The target is the ATP-binding protein of an ABC transporter from Bacillota, or possibly one domain of it. Its site combines loops bearing aromatic and polar side chains with helices that offer hydrophobic patches bordered by charges.

Target sequence: MIKIQNLKKVYKDCVALDTVSMHIRKGGFVAIIGASGSGKITMLNIIGGLDTDYMGSCVVRNKEMSSLSDVECCTLRSRYISYVYQFFNLISFLTVKENVCLASQIKGKKVDAKELNQVLKLLGLEHKKDRFANELSGGQQQRVAIARAILAHTDIILADEPTGNLDGENAENVMDILKALNKEGKTIVLVTHDLKIANYADRIIRLEQGKIV

We begin with this 65-residue minibinder: MSRRARAEQRAFFDELMRLARAEGLLDEDEIASVEAEPDEDKRMERLVRLIRRALERAARRRRRR

Backbone model:
Amino acid sequence: MIKIQNLKKVYKDCVALDTVSMHIRKGGFVAIIGASGSGKITMLNIIGGLDTDYMGSCVVRNKEMSSLSDVECCTLRSRYISYVYQFFNLISFLTVKENVCLASQIKGKKVDAKELNQVLKLLGLEHKKDRFANELSGGQQQRVAIARAILAHTDIILADEPTGNLDGENAENVMDILKALNKEGKTIVLVTHDLKIANYADRIIRLEQGKIV
Amino acid sequence: MSRRARAEQRAFFDELMRLARAEGLLDEDEIASVEAEPDEDKRMERLVRLIRRALERAARRRRRR
């Protein structure tokens, strides 16, 4: 699914990733842990095609990401990659339903109403469909962001500190949902600094100063 | 709002714009009009409004057939 070979990323004054190799299988759940500045965010951006200026190889869905144009990367993301952000990134003036459906509508696809209701029910949001995103708790907002990821029908979820702005009970709930999605066949790449969160994954890869340790 | 939260929000906005451009919903003049709005909340609101207008136009074309 994701194959990284001798990946090196250099910014103006630093080597953010220094000869990193890893393989993430289809249906794998991998956590990349490290402190601020370790290279974990840089890794996620390269996997997601947001940063294609690297040396070495990063192949996602049989595509070398550095060979893709910006439009090609956007198309690949829209088909295969969903993000779960630390700060949720819901559109505050849209309802839950509108937030979850917007990307599919842009792509010219209908969201099945039965599936929408089932996903919202599974996430404890069945009575919130018509509520605005800014009326929800942080835990509820993150669950809406996960509903958006589920209903996008993508193969890969990239999660960037998905519990970093949640209390312990809500954090456990979000991670249980991600683990259930992984058991259903989703490939998950999680970046976090928290080992308790990383332990939800099947594999933990530790980065220090841009190197796997 | 923290610097990290603002950066995430900007990244999300940019991706939504890229998607709308890639799907041919918004032309370069419409994209420029959104980017010219200095208030980030109003910028997102304008983007969403333009997307919805484009989706309505597409729906009307299908009904004419």
């Amino acid at each position: 699914m994701i194959k990284i070979q001798n990946l090196k990323k250099v910014y103006k004054d630093c080597v953010a990733l220094d000869t990193v190799s890893m393989h993430i299988r289809k249906g794998g759940f991998v956590a990349i842990i490290g402190a601020s500045g370790s290279g974990k965010i840089t890794m996620l951006n390269i996997i997601g095609g947001l940063d294609t200026d690297y040396m070495g190889s990063c192949v996602v869905r049989n595509k070398e990401m550095s060979s893709l144009s910006d439009v090609e990367c956007c198309t690949l993301r829209s088909r295969y990659i969903s993000y779960v952000y630390q700060f949720f990134n819901l559109i505050s003036f849209l309802t839950v339903k509108e937030n979850v459906c917007l990307a599919s509508q842009i792509k010219g696809k209908k969201v099945d109403a039965k599936e929408l209701n089932q996903v919202l029910k599974l996430l404890g949001l069945e009575h919130k469909k018509d509520r605005f995103a800014n009326e929800l708790s942080g835990g509820q907002q993150q669950r809406v962001a996960i509903a958006r990821a589920i209903l996008a029908h993508t193969d890969i979820i990239l999660a960037d500190e998905p519990t970093g702005n949640l209390d312990g009970e809500n954090a456990e709930n979000v991670m249980d949902i991600l683990k259930a999605l992984n058991k259903e066949g989703k490939t998950i790449v999680l970046v976090t600094h928290d080992l308790k969160i990383a332990n939800y994954a099947d594999r933990i890869i530790r980065l220090e100063q841009g190197k796997i340790v | 709002m923290s610097r990290r939260a603002r950066a995430e929000q900007r990244a999300f906005f940019d991706e939504l714009m890229r998607l709308a451009r890639a799907e041919g919903l918004l032309d370069e003049d419409e994209i420029a009009s959104v980017e010219a709005e200095p208030d980030e909340d109003k910028r997102m609101e304008r983007l969403v409004r333009l997307i919805r207008r484009a989706l309505e136009r597409a729906a009307r074309r299908r009904r004419r057939r």

The binder meets the target mainly through its first and third helices. Nothing here has been measured: every structure and effect on binding is a model's prediction. Each design is built on and compared with the best so far, which we call the template.

## E15K

On the binder's first helix, E15 forms a salt bridge with target R77. Is E15K predicted to strengthen or weaken binding?

It is predicted to weaken it greatly, so the template stays. The model cannot place this variant reliably, leaving no new contacts to inspect. Lysine probably turns attraction to the arginine into repulsion.

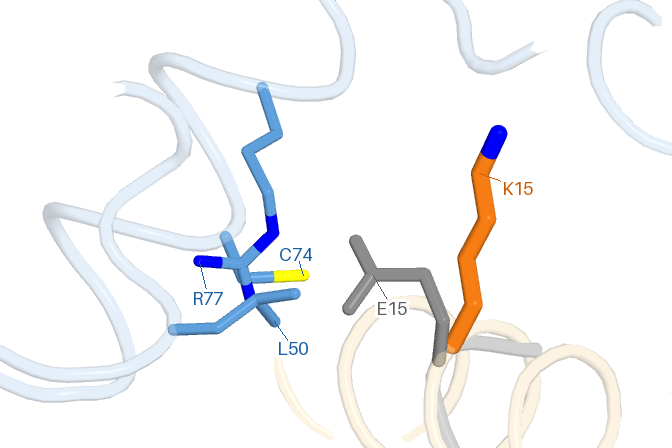
E15K is laid onto the template's pose near target L50, C74 and R77, with the old side chain gray, the new one orange and target residues blue. Only one of the repeated predictions is pictured each time, with dashes for its possible hydrogen bonds; the description keeps to bonds found in a majority of the models.

## E15Q

E15Q puts a neutral amide in place of that same partner of target R77. What do you expect for complex formation?

It is predicted to be about unaffected, and we keep glutamate. Q15 rests against target L50 and Y83 and hydrogen-bonds to Y85, which may compensate for the missing salt bridge.

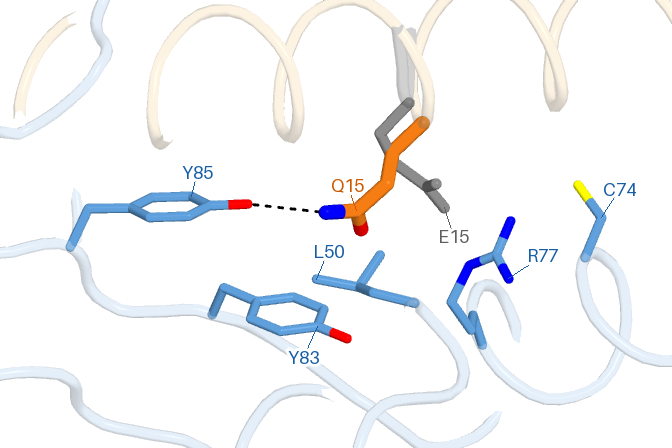
E15Q is shown with target L50, R77, Y83 and Y85.

## L19I

A turn further along, binder L19 nestles against target A103, I106 and K107. Suppose L19I were present. Would the binder be poorer?

Yes, far poorer in the prediction, so leucine stays. Of those target partners, isoleucine keeps only I106, which binder L16 no longer touches. Branching next to the backbone probably limits its reach across this patch.

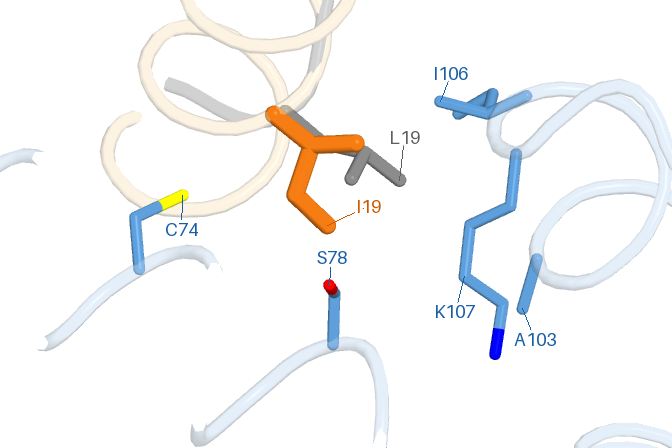
L19I appears beside target A103, I106 and K107.

## F12L/L16F/L19W/E45P

Binder F12 touches target N89, I91 and R148; binder L16 and L19 share the patch around target I106; and E45, on the binder's third helix, meets target F93. Should F12L/L16F/L19W/E45P tighten or loosen binding?

Predicted binding loosens, and the template stands. The binder sits differently, with L12 on target F87, F16 on target N89, and W19 on target Y85, N89, L102 and R148. P45 makes no lasting contact. Bulky rings or a helix-straining proline could be responsible, but we cannot separate their effects.

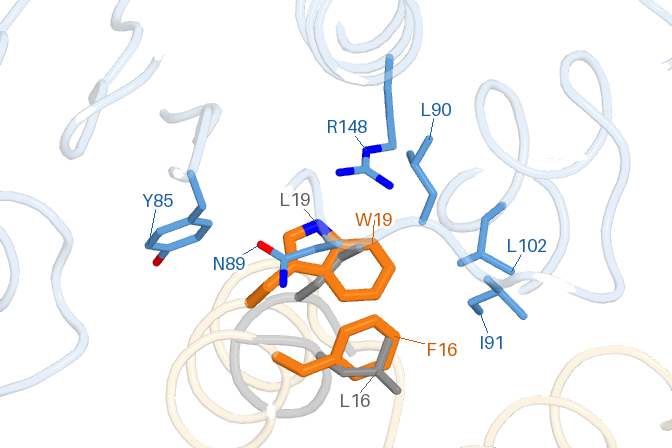
L19W and L16F are shown near target Y85, N89, L102 and R148, with the old binder laid onto the new pose.

## S2P/R4K/Q9M/R65Q

Binder R4 hydrogen-bonds to target Q86, leans on F87 and pairs with D160. Binder S2 and Q9 graze target F87 and N89 respectively, while the binder's terminal R65 has no regular partner. How would S2P/R4K/Q9M/R65Q affect complex formation?

The prediction hardly moves, and none is adopted. K4 preserves the hydrogen bond and salt bridge, M9 lies against target N89, and P2 and Q65 hold no stable contact. Retaining the positive charge at position 4 may help explain the tolerance.

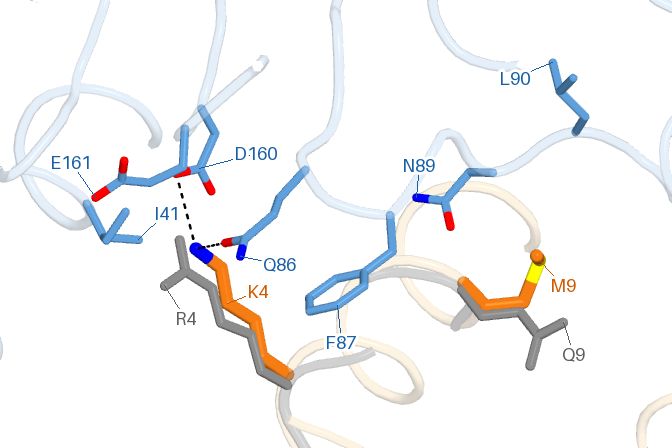
R4K and Q9M are drawn with target Q86, F87, N89 and D160.

## L19M

Return to binder L19, against target A103, I106 and K107. Would L19M make a poorer binder?

No, it is predicted to be about as good, and the template is unchanged. Methionine reaches target A103 as well as I106. Like leucine, it has no branch next to the backbone, which may be why it fits where isoleucine struggles.

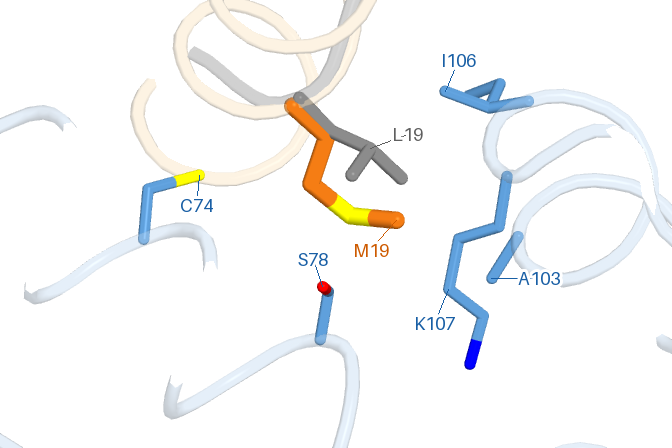
L19M is shown beside target A103, I106 and K107.

## E23S

Late in the first helix, binder E23 lies along target I106 and K107. Is E23S expected to strengthen or weaken binding?

Neither: predicted binding is about level, and glutamate remains. Serine still touches target I106, suggesting that contact with K107 from this position is dispensable.

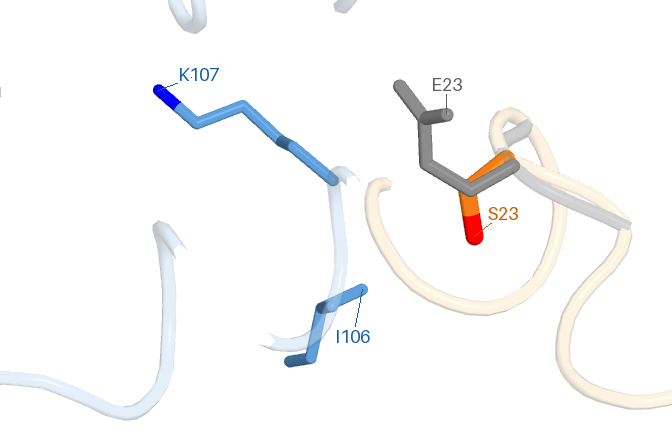
E23S appears with target I106 and K107.

## F12L

Now take F12L alone, replacing the binder ring that meets target N89, I91 and R148. What happens to complex formation?

It is predicted to be favoured, and this design becomes the template. Leucine keeps target N89 and I91 but leaves R148. Binder Q9 gains a hydrogen bond to the backbone of target L90, and binder L19 reaches target C74, although binder E8 loses a hydrogen bond to target N89 and binder L16 leaves target I106. The smaller side chain may let the helix settle more comfortably, a benefit hidden in the earlier combination.

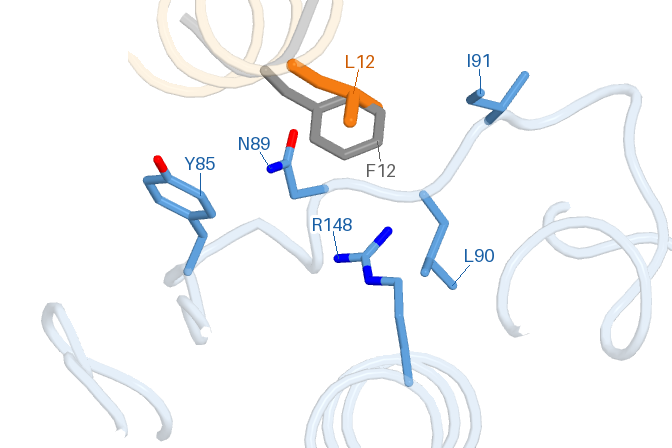
F12L is shown among target N89, L90, I91 and R148.

## R4K

Binder R4 still engages target Q86, F87 and D160. With R4K alone, would binding suffer?

No, modelled binding is much as before, so the template holds. Lysine reproduces the packing, hydrogen bond and salt bridge, so either long, positive side chain seems to serve.

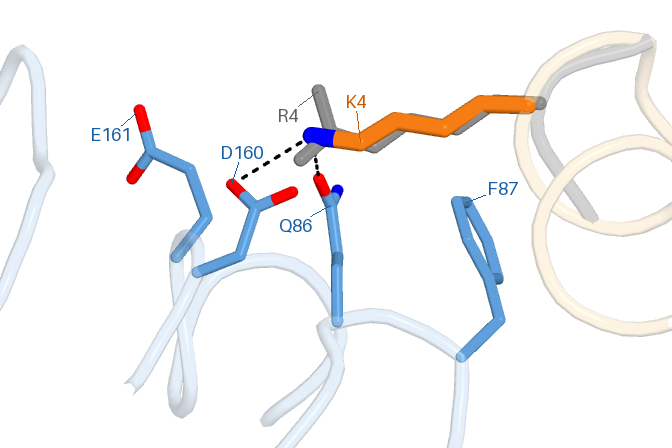
R4K is drawn with target Q86, F87 and D160.

## E23L

E23L puts a hydrophobic side chain where the binder's glutamate meets target I106 and K107. Does predicted binding rise or fall?

It falls in the model, and we discard the substitution. L23 touches only target I106, while binder L16 loses target L102 and binder L19 loses target A103 and K107. Since serine is tolerated, the likelier cause is branched bulk disturbing nearby packing, rather than lost charge.

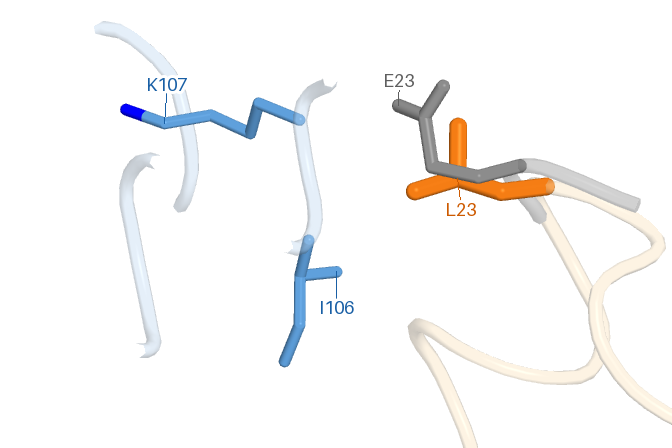
E23L appears beside target I106 and K107.

## E45D

Binder E45 rests on target F93, and E45D shortens it while keeping its charge. What would you predict for complex formation?

It is predicted to be strongly disfavoured, so the template stays. Aspartate still touches target F93, but binder Q9 loses its bond to target L90, and binder E15 and R18 lose packing against target R77 and C74 respectively. Aspartate suits helices less well and might shift the binder, though the local contact does not explain so large an effect.

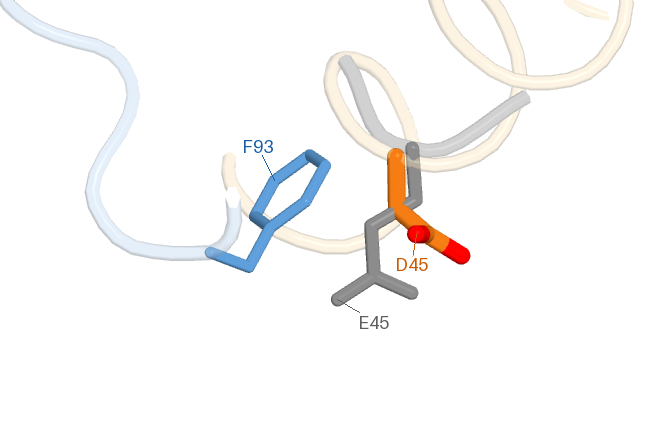
E45D is shown against target F93.

## R4K/E45R/V48I/A58R

Binder R4 pairs with target D160. On the binder's third helix, E45 meets target F93, V48 meets target F93 and L94, and A58 has no lasting partner. Would R4K/E45R/V48I/A58R give a poorer binder?

No, a better one by prediction, and all four substitutions enter the template. K4 and R45 keep their predecessors' contacts, I48 adds target I91, and R58 brushes target Q105 through G108. Binder R18 also gains a salt bridge to target D70. Fuller hydrophobic packing may help, but no substitution can take the credit, and R4K alone makes little difference.

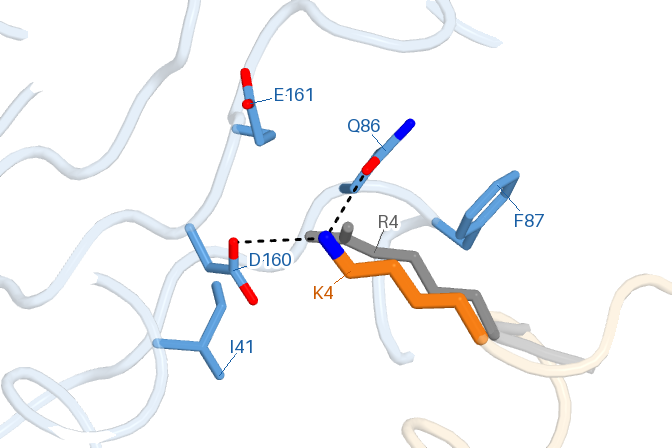
R4K is shown near target Q86, F87, D160 and E161.

## A5V/Q9N/L12H/E15I

Along the binder's first helix, A5 touches target F87, Q9 bonds to target L90, L12 meets target N89 and I91, and E15 pairs with target R77. Should A5V/Q9N/L12H/E15I strengthen or weaken binding?

It is predicted to weaken it sharply, and none is kept. V5 and H12 retain the packing, with histidine adding a hydrogen bond to target R148. However, N9 merely grazes target N89, and I15 trades the salt bridge for target L50 and Y83. Lost polar links and a polar ring against target I91 could each contribute.

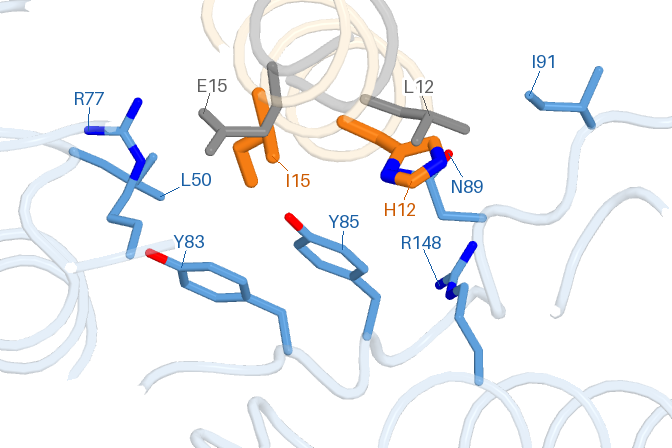
L12H and E15I appear with target L50, R77, Y83, N89, I91 and R148.

## R18Y

Binder R18 pairs with target D70 and touches C74, though it sits near the target's positive R77. How does complex formation respond to R18Y?

It is predicted to be disfavoured, so arginine stays. Tyrosine keeps target C74 but loses the salt bridge, and packing thins at binder E15, L19 and M44. These losses apparently outweigh any relief from repulsion.

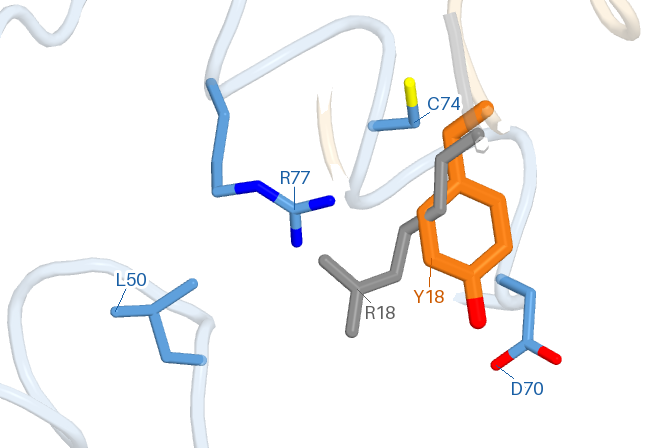
R18Y is drawn with target D70, C74 and R77.

## L55F

On the third helix, binder L55 touches target Q105. Suppose we have L55F. Is the binder any poorer?

No, it is computed to be about as good, and leucine remains. The ring additionally covers target L102 and I106, so there seems to be room here, but wider contact brings no clear predicted gain.

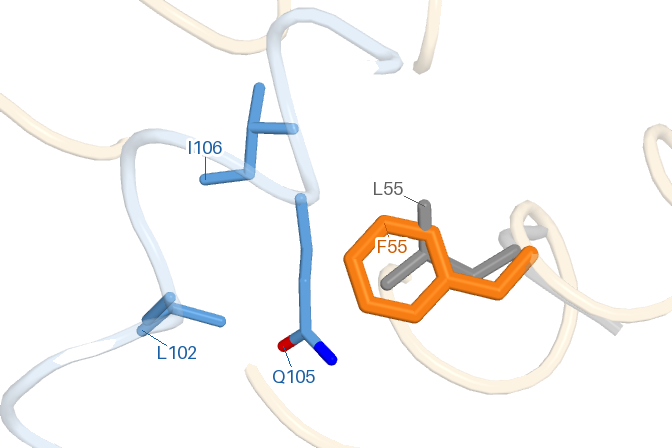
L55F is shown with target L102, Q105 and I106.

## E23S on the current template

Binder E23 still lies against target I106 and K107. Does E23S strengthen or weaken binding in this setting?

Again, the model predicts neither, and the template stands. Serine touches target I106 and hydrogen-bonds to its backbone, perhaps offsetting the lost contact with K107.

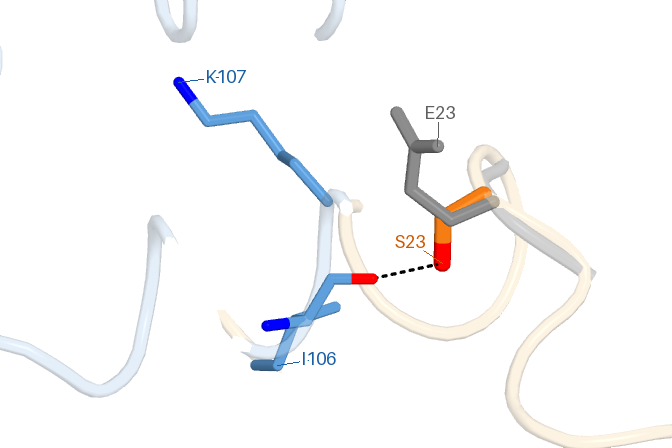
E23S is drawn next to target I106 and K107.

## R62E

Far along the third helix, binder R62 only skims target G108. What should the charge reversal R62E do to complex formation?

It is predicted to leave it essentially unaffected, and is not adopted. E62 has no persistent contact, as befits a peripheral position. Binder R18 loses its bridge to target D70, so that bridge alone probably does not explain the cost of R18Y.

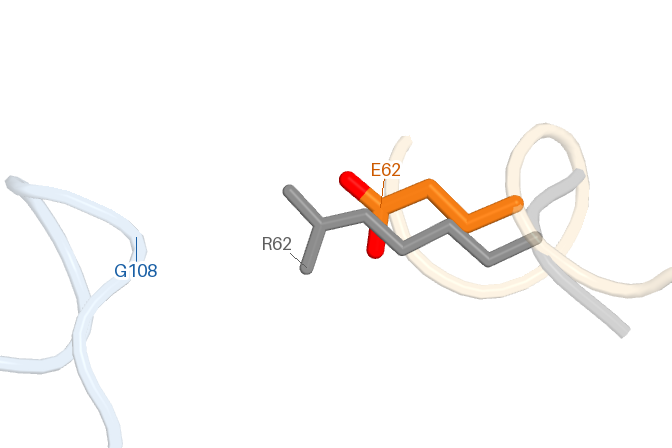
R62E appears near target G108.

## What this target asks of a binder

The best design carries R4K/F12L/E45R/V48I/A58R. It is predicted to bind better than the starting design, with a confidently modelled interface.

Final sequence: MSRKARAEQRALFDELMRLARAEGLLDEDEIASVEAEPDEDKRMRRLIRLIRRALERRARRRRRR

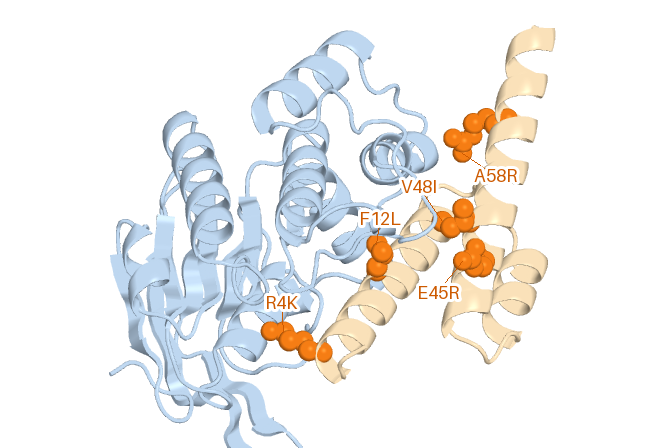
The final complex shows the target in pale blue and the binder in pale orange, with side chains that differ from the start as orange spheres.

On the binder's first helix, the predictions favour leucine over phenylalanine at 12, against target N89 and I91, and leucine or methionine at 19, reaching target A103 and I106. Polar contacts accompany this packing: lysine or arginine at 4 for target D160, glutamine at 9 for the backbone of target L90, glutamate at 15 for target R77 (or glutamine for target Y85), and arginine at 18 near target D70 and C74.

On the third helix, the favoured design covers the target's I91, F93 and L94 patch with M44, R45 and I48, and pairs R52 with target E98, although their individual contributions are not isolated. Binder positions 55 and 62 tolerate the changes tried, and 23 accepts serine.

The predictions argue against lysine at 15, tyrosine at 18, isoleucine at 19, leucine at 23 and aspartate at 45. On this surface, preserving charge or hydrophobicity is not enough, because side-chain length and branching can matter just as much to predicted binding.